Designing a nanobody against a single-stranded DNA-binding protein

The target is a single-stranded DNA-binding protein from Thermotogaceae, one of a class of proteins that coat and protect unpaired DNA.

Target sequence: MPYFNRVILVGRITRDPETRYTTSGRMVATFNLAVNRPPRPDAEEVTDFIRIVTFGKLAEFAKMYLKKGQLILVEGELRLQRWQARDGTTRTTAEIWARDIRFLERKSVSETVEPEFEEEEETEFAESESQIENSDEDIFDDFWRESENPDEPPF

Starting nanobody: QVQLVESGGGLVQAGGSLRLSCAASRSLARFDLVGWYRQAPGKQRELVADIALNGRTNYADSVKGRFTIARDNAKNTAYLQMNSLKPEDTAVYYCNAALGLSLSNELWGQGTQVTVSS

Predicted structure:
């Protein structure tokens, strides 16, 4: 059965990525991307806020290098996550499972890099809830393996 | 084709300093991530430090506070300043540059030897 699923977005990160760990210790990092619709002269500006999910090594890099306000390109796949609310209704959440991320802006003063991020990052990881959603581990591994260059070895 | 050439390695006494350079043959500013890895004999290659195009840096725990990474996109060169060197820092140091944070498209230099004597 043929299939194809790819989304490419350009937008700004609305908040620093939030991180969590699976029970196997694999990192998941999430953030929202603010994506502007094309401007229209007779309408107010519209911005879509799109949930971006990163896994494994890409999640580690997202945590280390992404921050609020940065303009990035995200390439990934659309996932509709179905879940059951307490009232018994089925709910659907749309998210983009990222395959790669590119920076679209350079730092204008490249030699004035502040090191504050490293101290906070270590503290937050020691305190994060790292043992949630056991059932996601196999899905994470399959997604990551299949969606990266299938003609190349993983490493 | 872009090539990365490392220089600045050598022999130094413990407590000393070295500055490694990585010269790119073409624009270094195209790479989302530029960094240094090292490999000691019989060990696996490990990340030492890297710097993203947006200026954020990351360091291995073993080198934090001693090593500083910088990139000078105007000179197509990345630098690793290594201070307070220890014998445990002895390794071949490799420059790396990547398009995209997935590291699916990256270049490697040939490496430069750093030896720290007691």

The site combines a helix carrying the target's F61, M64 and Y65, a strand running from R99 to F103, and nearby residues including K67, Q70 and R106. Both chains are numbered sequentially, without an antibody numbering scheme. Nothing here is measured in a lab: every structure and outcome is computed.

Each step mutates the nanobody and compares it with the baseline, the best design so far. Only an improvement is carried forward.

Step 1. Might the N54D, L99Y variant be expected to bind the target more poorly?

Result: Yes, far poorer binding is expected. In the baseline, N54 in CDR2 hydrogen-bonds to the target's Q70 and Y65 backbone, while L99 in CDR3 rests against its R102. Aspartate lacks asparagine's hydrogen-bond donor, which may matter, but the variant has no reliable modelled position on the target, so neither mutation can be singled out.

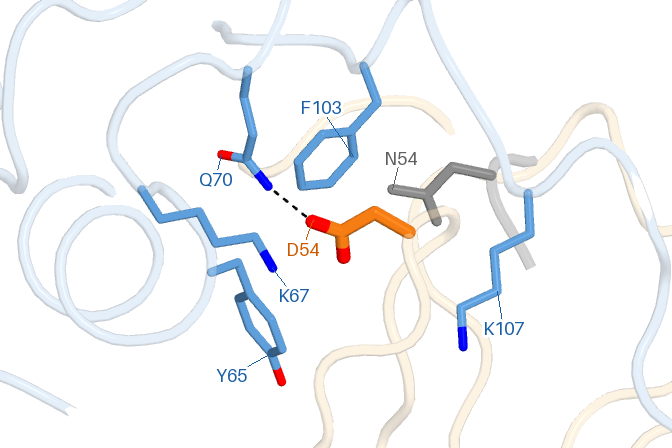
N54D near the target's Y65, Q70 and F103, with the old side chain gray, the new one orange and target residues blue. Only one of the repeated predictions is pictured each time, with dashes for its possible hydrogen bonds; the description keeps to bonds found in a majority of the models.

Step 2. Would you expect L53E, L101V and L103I to help this binder engage the target?

Result: No, they should hinder engagement severely. The original leucines all touch aromatic rings: L53 meets the target's F103, L101 its F61 and F103, and L103 its F61. Charging one and moving the branch point of the others plausibly spoils this hydrophobic fit, though the new arrangement is too uncertain to read.

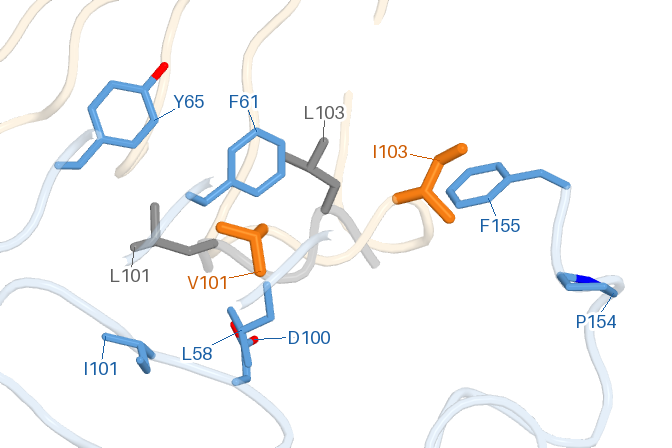
L101V and L103I, overlaid on the baseline pose, near the target's F61, Y65 and I101.

Step 3. Is the A52Y, S102Q, L103F variant predicted to bind less well than the baseline?

Result: Yes, much less well. The binder's small A52 lies against the target's Y65 and F103, and its S102 hydrogen-bonds to the target's D100. All three replacements, including the one facing the target's F61, are larger. Crowding is a possible cause, but no dependable complex emerges to show where.

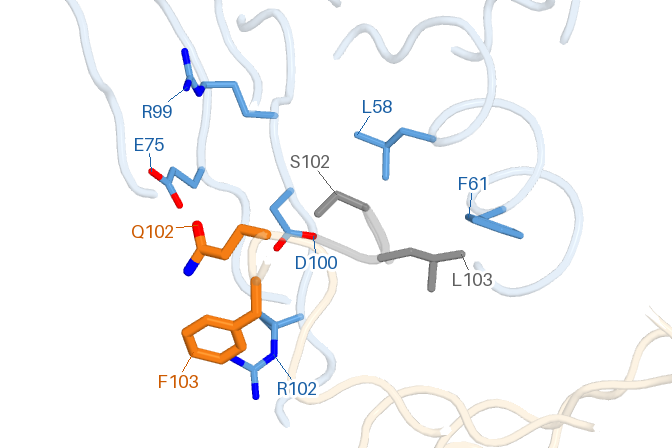
S102Q and L103F, overlaid on the baseline pose, near the target's F61, R99 and D100.

Step 4. Would L33N, N54S and R56M count as an affinity-maturing change?

Result: No, predicted affinity erodes sharply, and the binder's placement becomes uncertain. L33 in CDR1 and R56 in CDR2 both lean on the target's Y65, and R56 hydrogen-bonds to its M64 backbone. Methionine cannot replace that side-chain bond, asparagine is a less hydrophobic partner for the ring, and serine at 54 may fall short of the target's Q70.

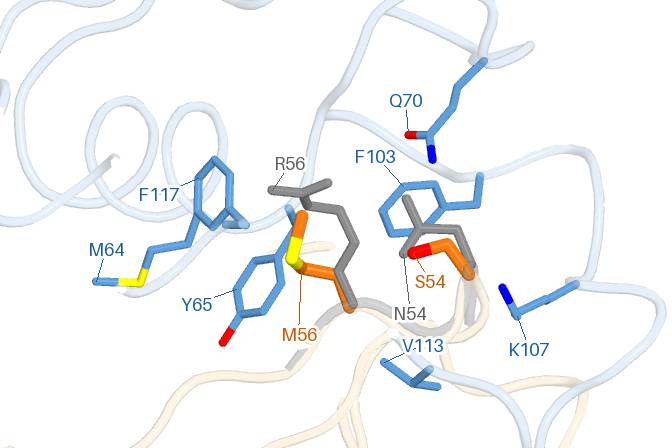
R56M and N54S, overlaid on the baseline pose, near the target's M64, Y65 and Q70.

Step 5. How do A29S and L101N alter the interaction between binder and target?

Result: The predicted interaction is greatly diminished, leaving no credible pose. A29 in CDR1 touches the target's R106, whereas L101 nestles among its F61, I101 and F103. A polar amide in those oily surroundings is the likelier culprit, although it is not tested alone.

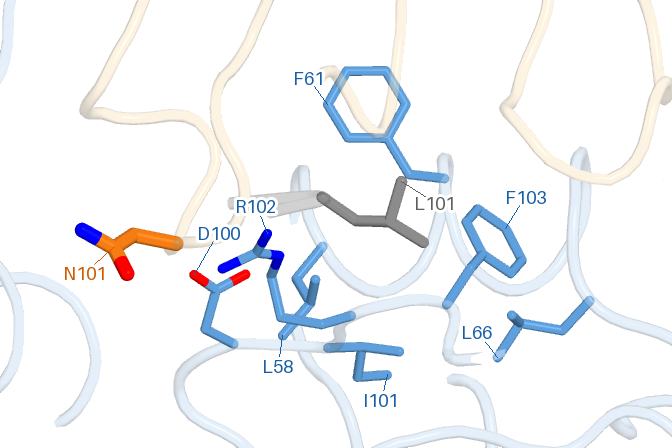
L101N, overlaid on the baseline pose, near the target's F61, I101 and F103.

Step 6. With N54Y, S102H and L103F, would you call the binder stronger or weaker?

Result: Far weaker, by prediction. Rings replace the compact side chains that hydrogen-bond to the target's Q70 and D100, and another replaces the leucine beside its F61. The added bulk could disrupt those bonds, but the complex cannot be modelled firmly enough to tell.

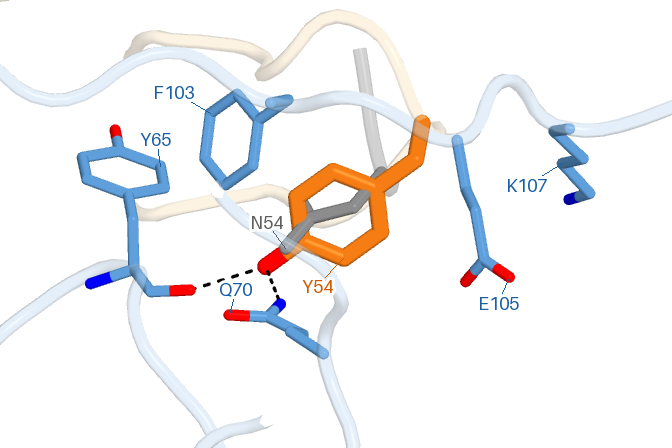
N54Y near the target's Y65, Q70 and F103.

Step 7. Might the N54L, L99A variant be expected to bind more poorly?

Result: Yes, much poorer binding is expected, with no settled pose. Leucine at 54 is close to asparagine in size but cannot make its side-chain hydrogen bonds, and alanine at 99 offers less surface to the target's R102. Aspartate, serine, tyrosine and leucine at 54 have now all fared badly, which suggests the amide matters, though each comes with other mutations.

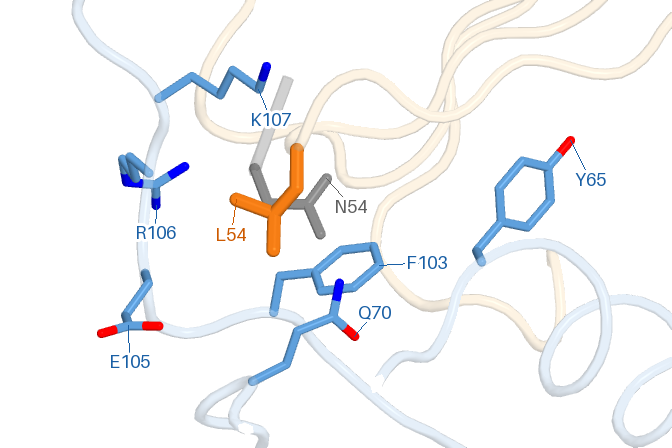
N54L near the target's Y65, Q70 and F103.

Step 8. Would you expect D32Y and G100N to help the binder engage?

Result: No, engagement should suffer badly. D32 in CDR1 forms a salt bridge with the target's R102 and a hydrogen bond to its F103 backbone, while the binder's G100 only grazes the same strand. Larger side chains may not fit so near the strand, but no trustworthy structure is available to check.

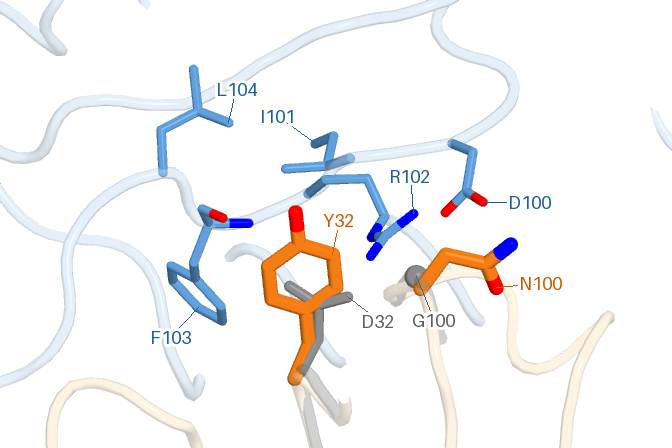
D32Y and G100N, overlaid on the baseline pose, near the target's D100, R102 and F103.

Step 9. Is the D32E, L53I, R56K variant predicted to bind less well than the baseline?

Result: Yes, far less well, and its docking is unresolved. Each mutation keeps the chemical class but changes reach or shape. Perhaps the contacts depend on exact geometry: D32 with the target's F103 backbone, L53 with its F103 and R106, and R56 with its M64 backbone.

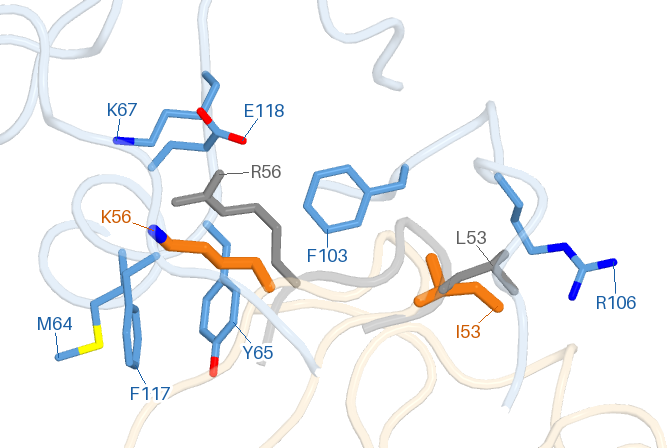
R56K and L53I near the target's M64, Y65, F103 and R106.

Step 10. Would A29D with D32S count as an affinity-maturing change?

Result: Yes, predicted affinity improves, and this becomes the baseline. D29 adds a salt bridge to the existing contact with the target's R106. S32 gives up the bridge to R102 but keeps the hydrogen bond to the F103 backbone.

The binder also shifts: its L101 reaches the target's Y65 and L66, its S104 bonds to D100, and its R56 slips off K67. The new charge pair and the smaller residue at 32 may both contribute.

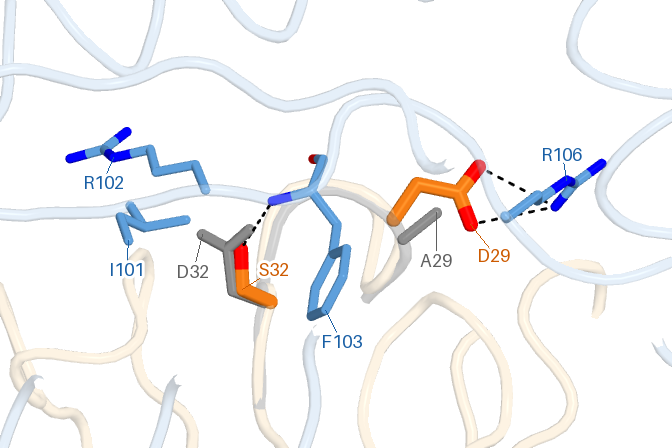
D32S and A29D near the target's R102, F103 and R106, with the old binder overlaid on the new pose.

Step 11. How do S32N and T57Q alter the interaction?

Result: The modelled interaction is greatly diminished, with no convincing placement. The binder's T57 has no stable target contact, so suspicion falls on losing S32, which bonds to the target's F103 backbone. Like tyrosine and glutamate, asparagine may fit poorly there, though an indirect effect of T57Q remains possible.

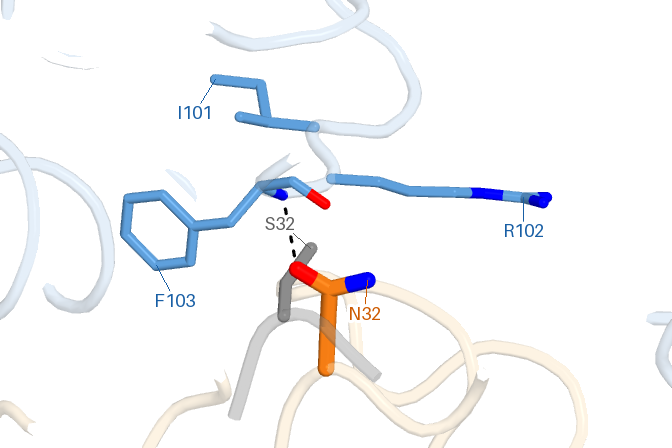
S32N near the target's I101, R102 and F103.

Step 12. With D29S, G100S and S104A, would you call the binder stronger or weaker?

Result: Weaker, by prediction. S29 loses the salt bridge and only brushes the target's R106. The binder's S100 gains a hydrogen bond to the target's D100, but A104 loses one. As the pose moves, L99 leaves the target's R102, and L101 loses its contact with Y65 and its backbone bond to D100. The losses apparently outweigh the gain.

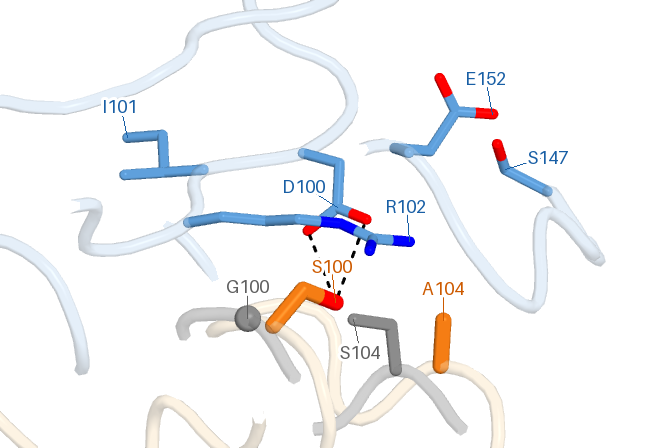
G100S and S104A near the target's D100, I101 and R102.

Step 13. Might the L99E, G100S, L103F variant be expected to bind more poorly?

Result: No, it should bind better, and it becomes the baseline. E99 replaces a nonpolar contact with a salt bridge to the target's R102. S100 bonds to the target's D100 and lies against R102, while the binder's F103 keeps the contact with F61, now between aromatic rings.

In the shifted pose, the binder's S102 and S104 gain hydrogen bonds to the target's R99 backbone and R102 respectively, though L101 loses some contacts. G100S and L103F both appear in earlier losing variants, so a setback for a group does not condemn each member.

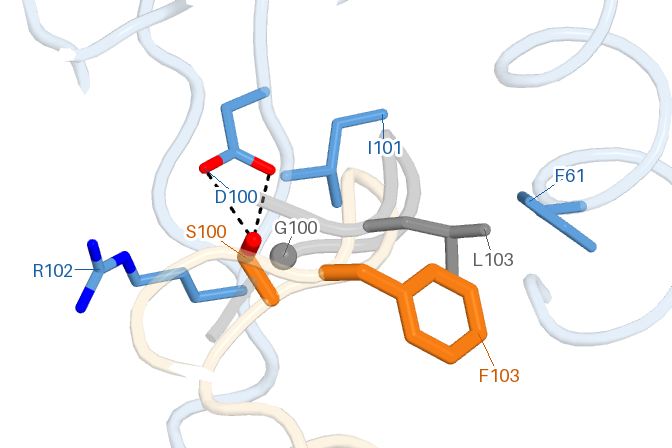
G100S and L103F near the target's F61, D100 and R102.

Step 14. Would you expect L53K and S100R to help the binder engage?

Result: No, they should hinder it severely, and no clear binding position is found. L53 lies along the target's F103, E105 and R106, and S100 sits by its D100 and R102. Although acidic partners are nearby, each new positive charge would also neighbour a target arginine, so repulsion and bulk are plausible causes.

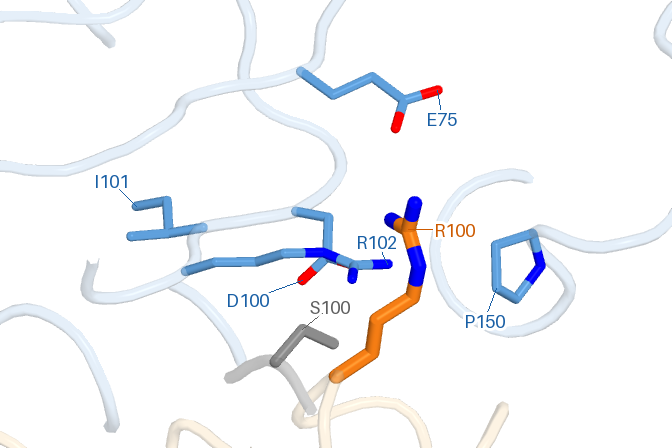
S100R, overlaid on the baseline pose, near the target's D100 and R102.

Step 15. Is the S32D, L101A variant predicted to bind less well than the baseline?

Result: Yes, less well. D32 keeps the bond to the target's F103 backbone and touches R102 without restoring the salt bridge. A101 still meets the target's F61 and I101 and regains a backbone bond to D100, but fills less space.

The pose moves, bringing the binder's L33 onto F61 while its F103 leaves that ring and its S102 and S104 lose their recently gained bonds. Either mutation could be responsible.

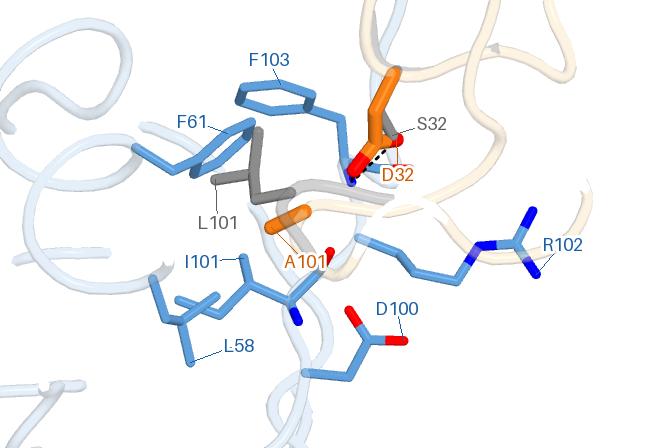
L101A and S32D near the target's F61, I101, R102 and F103, with the old binder overlaid on the new pose.

Step 16. Would A52L with T57A count as an affinity-maturing change?

Result: Yes, predicted affinity rises, giving a new baseline. L52 meets the target's Y65 and F103 as alanine did, but with more hydrophobic surface, and may fill space where the tyrosine of step 3 would be too bulky. A57 gives up only a faint touch on Y65, though its share of the gain is unknown.

Nearby, the binder's L53 reaches the target's L104 and its L101 regains Y65. R56 takes over the Y65 backbone bond from N54, which also withdraws from the target's Q70 and F103.

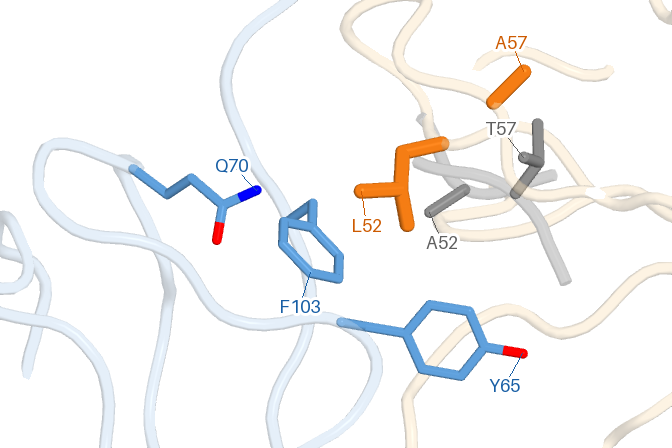
A52L and T57A near the target's Y65, Q70 and F103.

Step 17. How do R30D and N105D alter the interaction?

Result: The predicted interaction is about the same, so the baseline stands. Neither position, in CDR1 or CDR3, holds a lasting target contact before or after. Extra negative charge seems to offer little without a partner in reach.

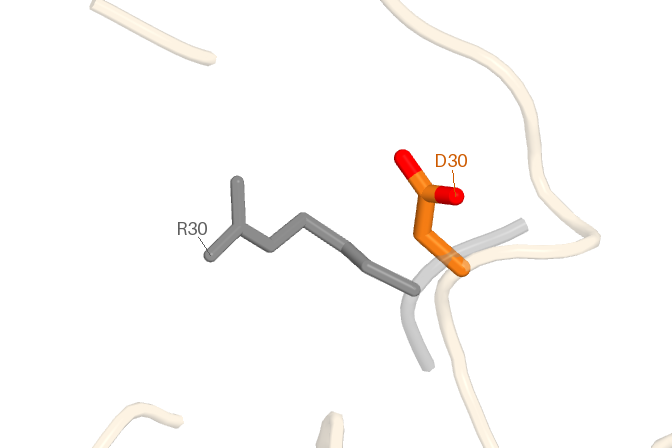
R30D, with no target residue close enough to be drawn.

Step 18. With L53Y, S100R and L101Q, would you call the binder stronger or weaker?

Result: Far weaker, by prediction, with no well-defined complex. L101 lies among the target's F61, Y65, L66, I101 and F103, where polar glutamine seems ill suited. Arginine at 100 again risks clashing with the target's R102, and tyrosine at 53 may not match leucine's fit along the target's F103 to R106.

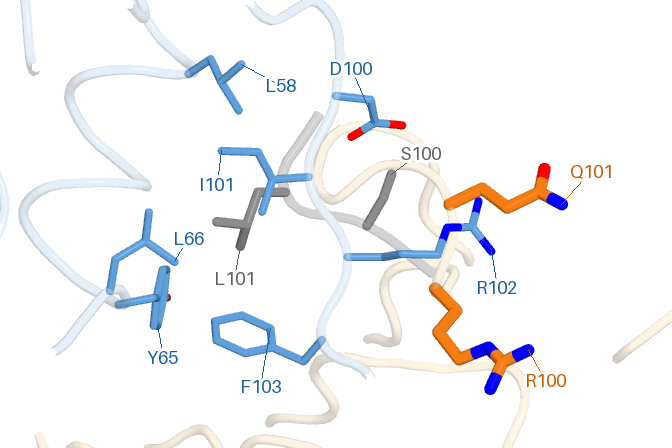
L101Q and S100R, overlaid on the baseline pose, near the target's Y65, I101, R102 and F103.

The best design is the one from step 16, carrying A29D, D32S, A52L, T57A, L99E, G100S and L103F. It is predicted to bind far better than the starting nanobody, although confidence in its modelled interface is only moderate.

Final nanobody: QVQLVESGGGLVQAGGSLRLSCAASRSLDRFSLVGWYRQAPGKQRELVADILLNGRANYADSVKGRFTIARDNAKNTAYLQMNSLKPEDTAVYYCNAAESLSFSNELWGQGTQVTVSS

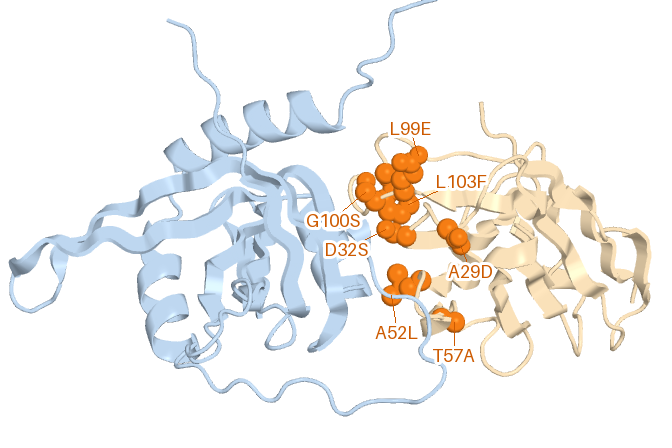
The whole final complex, with the target pale blue, the binder pale orange and side chains that differ from the start as orange spheres.

What does this target want from a binder? The predictions favor hydrophobic cover for its F61, Y65 and F103, supplied by leucines at binder positions 33, 52, 53 and 101 and phenylalanine at 103. Every variant replacing L53 or L101 fares worse, though always with other mutations present.

Around that core, they favor aspartate at 29 for the target's R106, serine at 32 for its F103 backbone, and serines at 100 and 102 for its D100. The binder's D50 and R56 hydrogen-bond to the target's Y65, and N54 seems worth keeping, although its final link is a backbone bond with the target's E105. Glutamate at 99 belongs to an improving step, but its salt bridge is not evident in the final model.

The predictions argue against polar or smaller residues at 101, charge at 53, and long or bulky side chains at 32, 100 and 102. Added negative charge appears useful where it meets a target arginine, and makes little difference away from the interface.